Student: The site we are looking at has a phenylalanine near the start of a helix, with arginines and lysines nearby. What protein is this?

Tutor: It is a bacterial methylated-DNA--protein-cysteine methyltransferase, a DNA repair protein, and its partner is a 92-residue minibinder. Every structure and binding outcome here is computed, with no experimental measurement behind it.

Student: The target sequence is: MFFCYYDSPVGRLLVGGEQKLEFIHFPKGKSAILPAPDWINETQPFSDVLFQLDRYFSKTLIRFSLDYSLGGTPFQRRVWQTLAKVPYGTTVSYGELARQIGNPKAARAVGMANAKNPIPIIIPCHRVIGKDGSLTGFGGGLDVKQQLLALEGRDLSVV

The starting binder is: QLGEVLDAEEVADELEALAEEYERASKLDPAEREEYAKDLAEVLAALIGNPAAHRQLDAAGRDLRDHVLEVLRRDFPDAYREFLRLRRRYVQ

Modelled complex:
């Protein structure tokens, strides 16, 4: 397992994977972890990831083009793969995402899969909001979600 | 941890969605289907683990709930045990 840290406007991200990018963890919140003692601290496997993150946070990149590996269940992968297509600067409701995966009544199941997103920012779980425009905490917390939406030009408003 | 309070119609819709996902799970290889079904058991526990959360279901909604639970018990026994374990968080 390789990993590196990336200092971002939303905190110090833990970036990792075996052969490809597999995860990003925020420094605080429910998803926060420490690297295992046998993990290898190397930046070079993630140089393209870090370059694109630099461009995203400088507002010069609106679409990631990265090779990554997703674990999880078939349902979770359906959600994450569809979520990856939600455009920069837009949001969708959990119900709309459920419709897009072909199970329109599965909003809560979709929301739980969204909360378990292994590669936030790149797979844009922050672009999913409640049906009333409310934000709910995932991975990195509400503050990070608000900052990512604001960076993309979205206000926190009731839809 | 979505923070949304679901009404009875929304709970019934989510139960129908879970029934569809358990049908998809039944078509997977045995190892994959059980893991898929366990993931969905977390969703089910969040929907109906608290009796107050589904108190407003009408007779059709209760029948659908009971159908989903019977599918779990009959066809996905490990997922059913996981649901029972997770449910305790809502009654304790």
């Amino acid at each position: 397992m390789f990993f590196c840290y990336y200092d971002s406007p939303v905190g110090r991200l833990l970036v990792g994977g075996e052969q490809k990018l597999e995860f990003i963890h925020f420094p605080k919140g429910k998803s926060a972890i420490l690297p295992a003692p046998d993990w290898i601290n190397e930046t070079q496997p993630f140089s393209d990831v870090l370059f694109q993150l630099d461009r995203y946070f400088s507002k010069t990149l609106i679409r990631f083009s990265l090779d990554y590996s997703l674990g999880g269940t078939p349902f979770q992968r359906r959600v994450w793969q569809t979520l990856a297509k939600v455009p920069y600067g837009t949001t969708v409701s959990y119900g709309e995402l459920a419709r897009q995966i072909g199970n329109p009544k599965a909003a809560r199941a979709v929301g739980m899969a969204n909360a378990k997103n292994p590669i936030p920012i790149i797979i844009p779980c922050h672009r999913v909001i409640g049906k009333d425009g409310s934000l709910t905490g995932f991975g990195g917390g509400l503050d990070v979600k608000q900052q990512l939406l604001a960076l993309e030009g979205r206000d926190l408003s009731v839809v | 941890q979505l923070g949304e309070v679901l009404d009875a119609e929304e709970v019934a819709d989510e139960l129908e969605a879970l029934a569809e996902e358990y049908e998809r799970a039944s078509k997977l290889d045995p190892a994959e289907r059980e893991e898929y079904a366990k993931d969905l058991a977390e969703v089910l526990a969040a929907l109906i683990g608290n009796p107050a959360a589904h108190r407003q279901l009408d007779a059709a909604g209760r029948d659908l709930r009971d159908h989903v639970l019977e599918v779990l018990r009959r066809d996905f026994p490990d997922a059913y045990r996981e649901f029972l374990r997770l449910r305790r968080r809502y009654v304790q």

If we introduce A to G at position 17, should we expect the binder to improve?

Tutor: Yes, improvement is expected, and this design becomes the running best. In the binder's first helix, A17 rests against target K105 and A106. Glycine gives up those contacts but keeps the backbone hydrogen bond to target N103. Binder E20 and E21 now settle against N103, and E35 against target T73, so removing the methyl group may allow a closer fit.

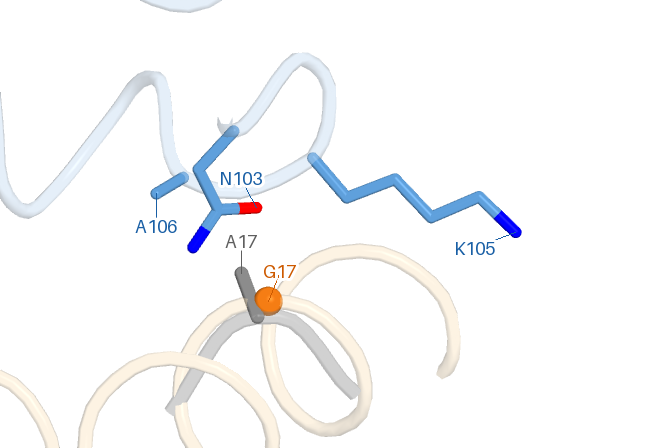
A to G at position 17 beside target N103, K105 and A106, with the old side chain gray, the new one orange and target residues blue. Dashes in these pictures mark polar contacts in a single prediction; a bond that most other predictions lack is treated as absent in the text.

Student: Does the design with E to L at position 16 and L to Q at position 47 bind less well than the running best?

Tutor: Yes, far less well by prediction, with no reliable bound arrangement. Binder E16 forms a salt bridge with target K105, which leucine cannot do. L47, in the second helix, only grazes target R108, though it may support the binder's fold. Either edit could be responsible.

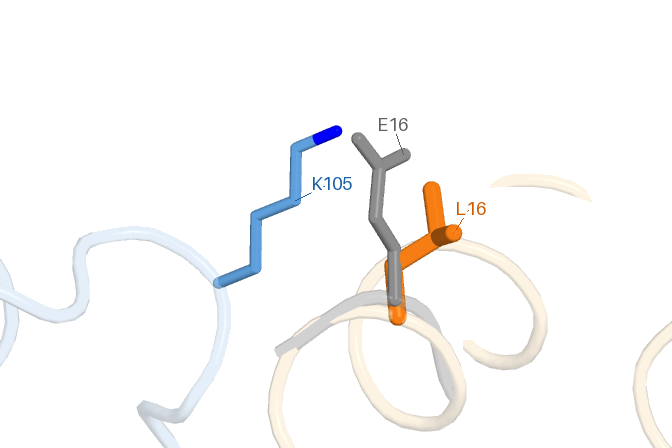
E to L at position 16, with target K105.

Student: What is the expected outcome of E to Y at position 21 with E to N at position 42?

Tutor: Probably much weaker binding, and the binder cannot be placed with confidence. Its E21 lies against target F75, pairs with R78 and hydrogen-bonds to N103. Its E42 touches target M112 and pairs with K116. Each edit removes a negative charge facing a positive one, but their effects cannot be separated.

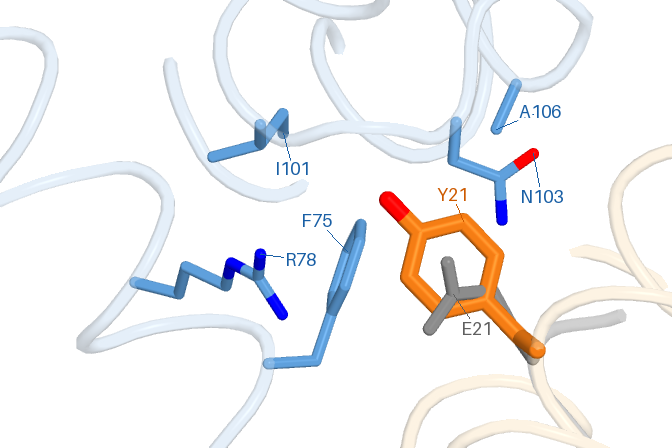
E to Y at position 21, with target F75, R78 and N103.

Student: Does A to Q at position 46 reduce affinity?

Tutor: No, predicted affinity seems steady, so the running best stays. A46, in the binder's second helix, just brushes target M112, whereas glutamine hydrogen-bonds to target R108. Binder D39 gains a salt bridge to target K116 and L47 meets R108, while E21 loses some contact with target N103. Added contacts need not add up to a better design.

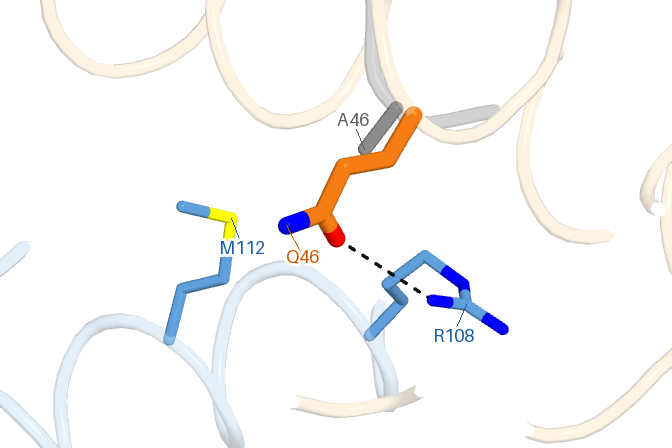
A to Q at position 46, with target R108 and M112.

Student: Should we expect an improvement from V to Y at position 43?

Tutor: No, expect a steep decline, with no dependable pose. Binder V43 nestles against target R108, A109 and M112. A compact hydrophobic side chain suits that spot, and tyrosine is probably too large for it.

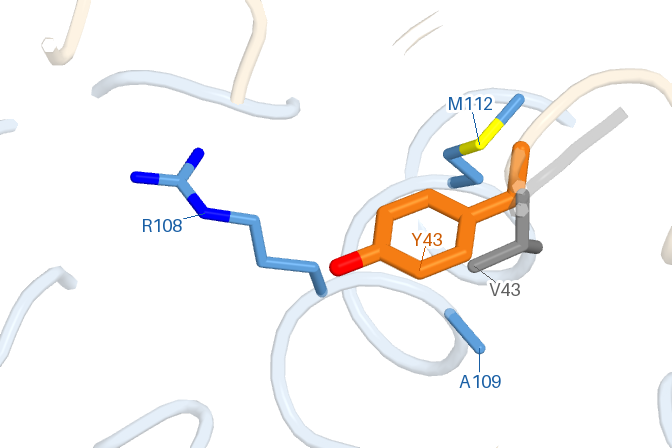
V to Y at position 43, with target R108, A109 and M112.

Student: With D to E at position 13 and E to Y at position 21, does the design bind less well?

Tutor: Yes, it is predicted to be far worse, and its placement is uncertain. Binder D13 pairs with target K105, and glutamate keeps that charge on a longer arm. Tyrosine again removes the charge facing target R78. Its presence in both poor designs makes Y21 suspect, although it never appears alone.

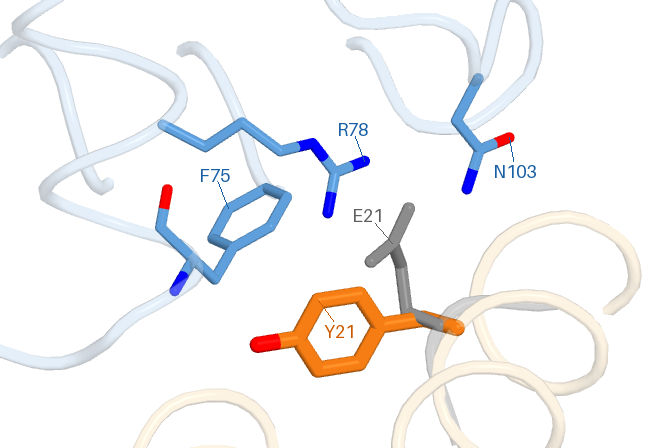
E to Y at position 21, laid onto the earlier design's pose, with target F75, R78 and N103.

Student: What should come of R to D at position 24 with Y to W at position 36?

Tutor: Probably greatly diminished binding, without a convincing complex. Binder R24 sits near the like-charged target R78, so aspartate looks attractive on paper. But R24 also leans against R78 and hydrogen-bonds to the backbone of target G102. Binder Y36 touches target P74 and F75 and hydrogen-bonds to R78, and tryptophan adds bulk while losing the hydroxyl. Either change might be the cause.

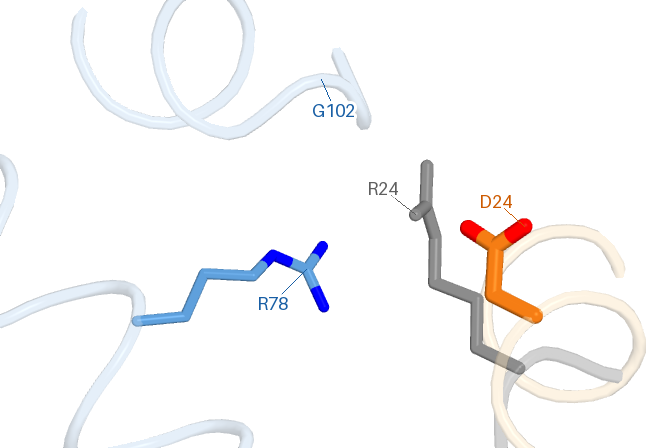
R to D at position 24, laid onto the earlier design's pose, with target R78 and G102.

Student: Does E to A at position 35 lower affinity?

Tutor: No, computed affinity holds about level, and the edit is not kept. E35, in the binder's second helix, rests against target T73, which alanine scarcely reaches. That contact seems dispensable.

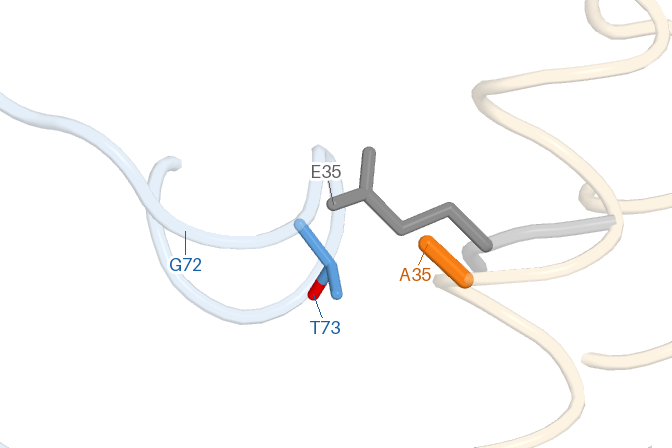
E to A at position 35, with target G72 and T73.

Student: If we introduce Y to E at position 36 and G to V at position 49, should the binder improve?

Tutor: Yes, a large improvement is expected, and both edits enter the running best. Binder E36 keeps the contacts with target P74 and F75, and trades the hydrogen bond to R78 for bonds to T73 and the F75 backbone. A carboxylate suits the start of a helix, where backbone NH groups lack partners. Binder D39 gains a salt bridge to target K116 but loses its bond to T73, and E21 and E35 shed some contact.

Position 49 has no lasting contact with the target before or after, though valine could affect the binder's own fold. Neither edit can take sole credit.

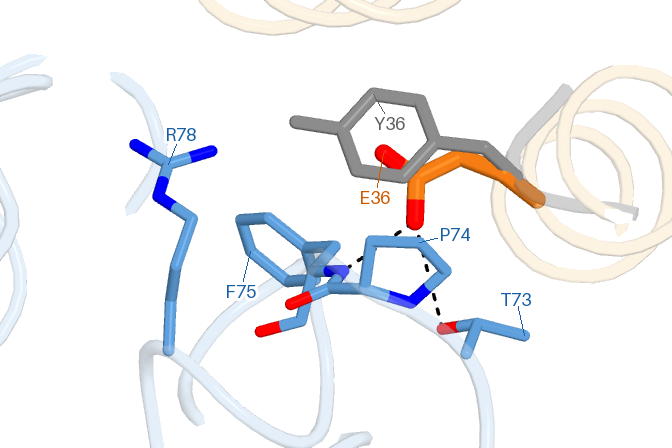
Y to E at position 36, with target T73, P74, F75 and R78.

Student: Does the design with L to F at position 28 bind less well than the running best?

Tutor: Yes, less well according to the prediction. Both side chains reach from the binder's loop to target P74. Farther off, binder E4 loses its backbone hydrogen bond to target R108 and moves away from the like-charged D132, while E10 gains a salt bridge to target K131. These contacts do not clearly explain the decline.

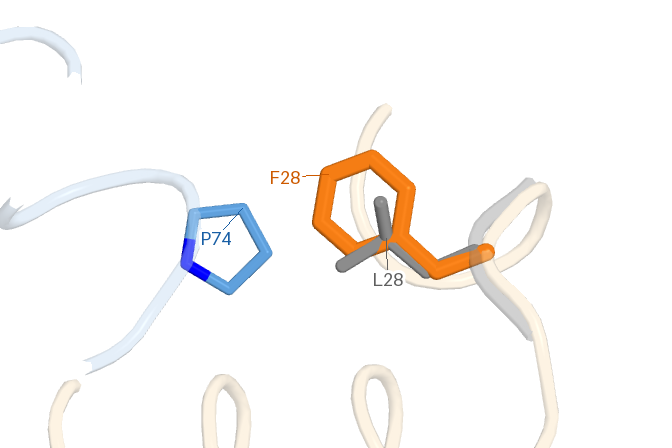
L to F at position 28, with target P74.

Student: What is the expected outcome of E to K at position 20?

Tutor: Probably unchanged binding, so we keep glutamate. Lysine in the binder's first helix still lies against target N103 and adds a hydrogen bond to the G102 backbone, while binder E36 loses its bond to target T73. Either charge seems acceptable on a long side chain here.

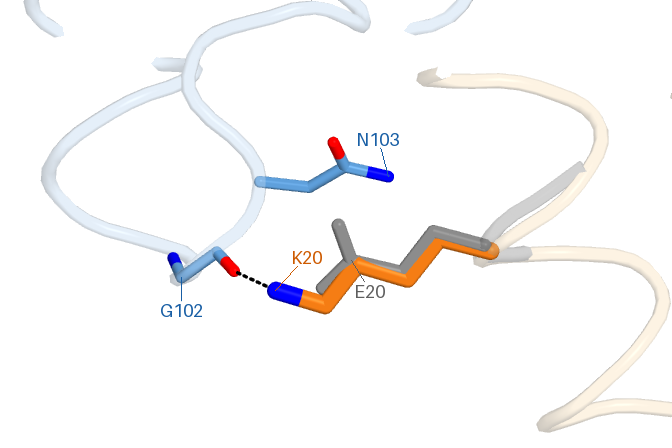
E to K at position 20, with target G102 and N103.

Student: Does G to H at position 17 reduce affinity?

Tutor: Yes, predicted affinity falls sharply, and no trustworthy pose emerges. Binder G17 comes close enough to target N103 to bond through its backbone, which probably leaves no room for a ring.

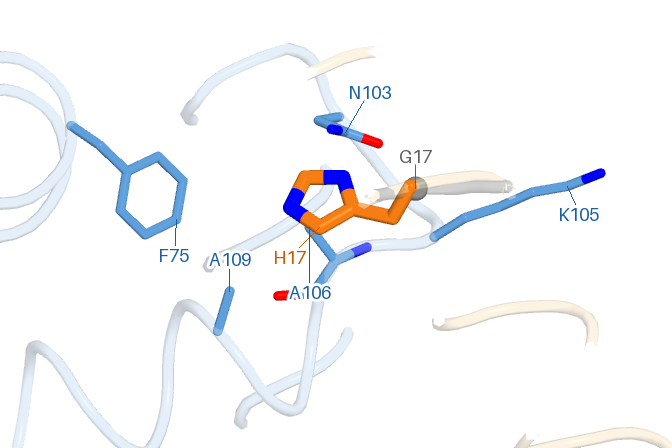
G to H at position 17, laid onto the earlier design's pose, with target F75, N103, K105 and A106.

Student: Should E to I at position 36 improve the binder?

Tutor: No, expect a large decline. Isoleucine still touches target P74, but loses the F75 contact and the hydrogen bonds to T73 and the F75 backbone. Binder R24, L28 and E32 also lose contacts with target R78, P74 and R77 respectively, though E21 regains some with N103. With V49 unchanged, this isolates position 36 and suggests that its polar bonds matter.

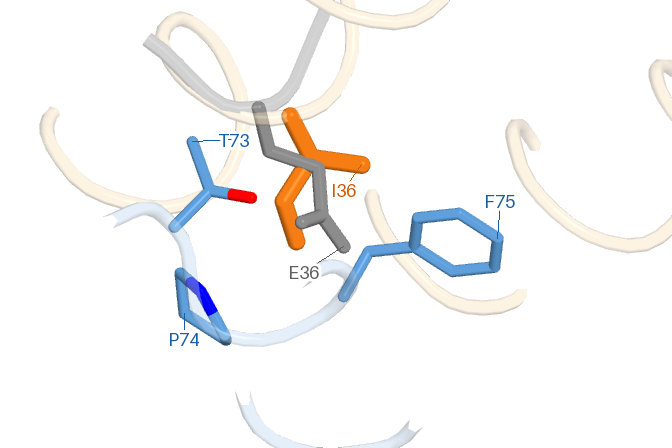
E to I at position 36, with target T73, P74 and F75.

Student: Does E to D at both positions 20 and 42 give a design that binds less well?

Tutor: Yes, far less well in the prediction. Binder D20 hardly reaches target N103, and D42 keeps the salt bridge to target K116 but lets go of M112. The charges are unchanged, so lost reach is a plausible cause, at either position or both.

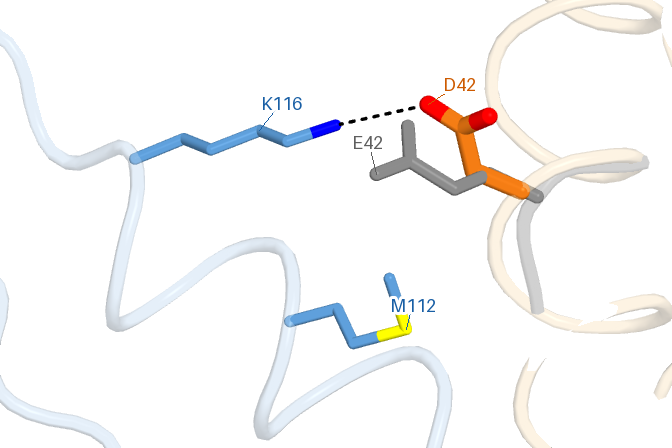
E to D at position 42, with target M112 and K116.

Student: What do we expect from V to I at position 5 with E to P at position 20?

Tutor: Probably much weaker binding. V5, in the binder's opening loop, skims target R108, and isoleucine makes no stable contact. P20 retains little contact with target N103, and binder R24 loses its bond to the target's G102 backbone. Proline tends to disrupt helices, making it the likelier cause, but it is not isolated.

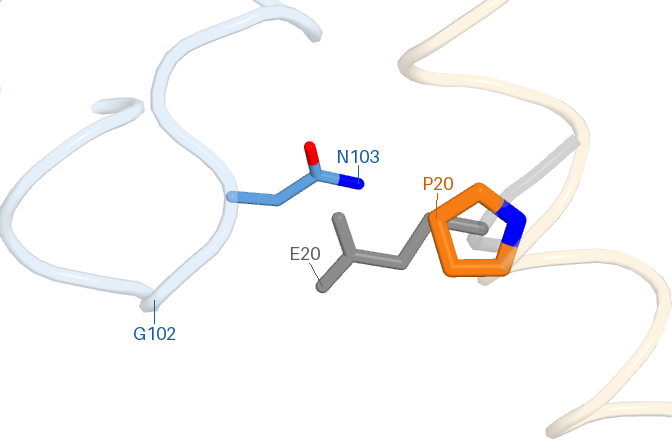
E to P at position 20, with target G102 and N103.

Student: Does G to R at position 17 reduce affinity?

Tutor: Yes, modelled affinity drops steeply, with no credible placement of the binder. Glycine's backbone bond to target N103 brings this position very close, and arginine adds bulk as well as positive charge near target K105. Taken with alanine and histidine, it points to a shortage of space.

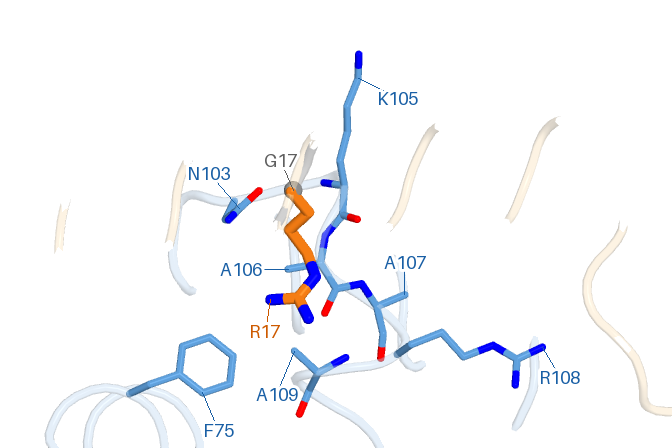
G to R at position 17, laid onto the earlier design's pose, with target N103, K105, A106 and R108.

Student: Which design is best overall?

Tutor: The one carrying A to G at position 17, Y to E at position 36 and G to V at position 49. It is predicted to bind far better than the start, with a confidently modelled interface.

Its sequence is: QLGEVLDAEEVADELEGLAEEYERASKLDPAEREEEAKDLAEVLAALIVNPAAHRQLDAAGRDLRDHVLEVLRRDFPDAYREFLRLRRRYVQ

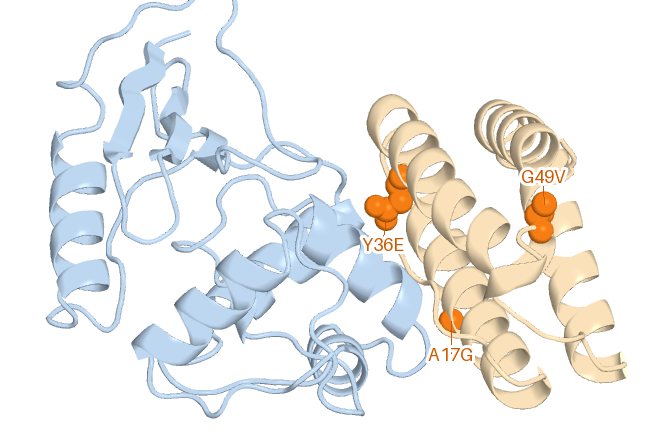
The final complex, with the target pale blue, the binder pale orange and side chains that differ from the start as orange spheres.

Student: So what does this target want from a binder?

Tutor: The predictions favor glycine at binder position 17, close to target N103, and a compact hydrophobic residue at 43, against target A109 and M112. At 36 they favor glutamate, bonding to target T73 and the F75 backbone, here accompanied by V49. Leucine beats phenylalanine at 28, and position 20 accepts long side chains of either charge.

Around these, binder acids meet the target's positive charges: D13 and E16 with K105, E21 with R78, E32 with R77, and D39 and E42 with K116. Binder E14 also bonds to the backbone of target A107 and R108, though none of these acids is edited alone. The predictions argue against bulk at 17 or 43 and isoleucine at 36 and, less certainly, against proline at 20 or shortening or neutralizing the acids that reach the target's positive charges.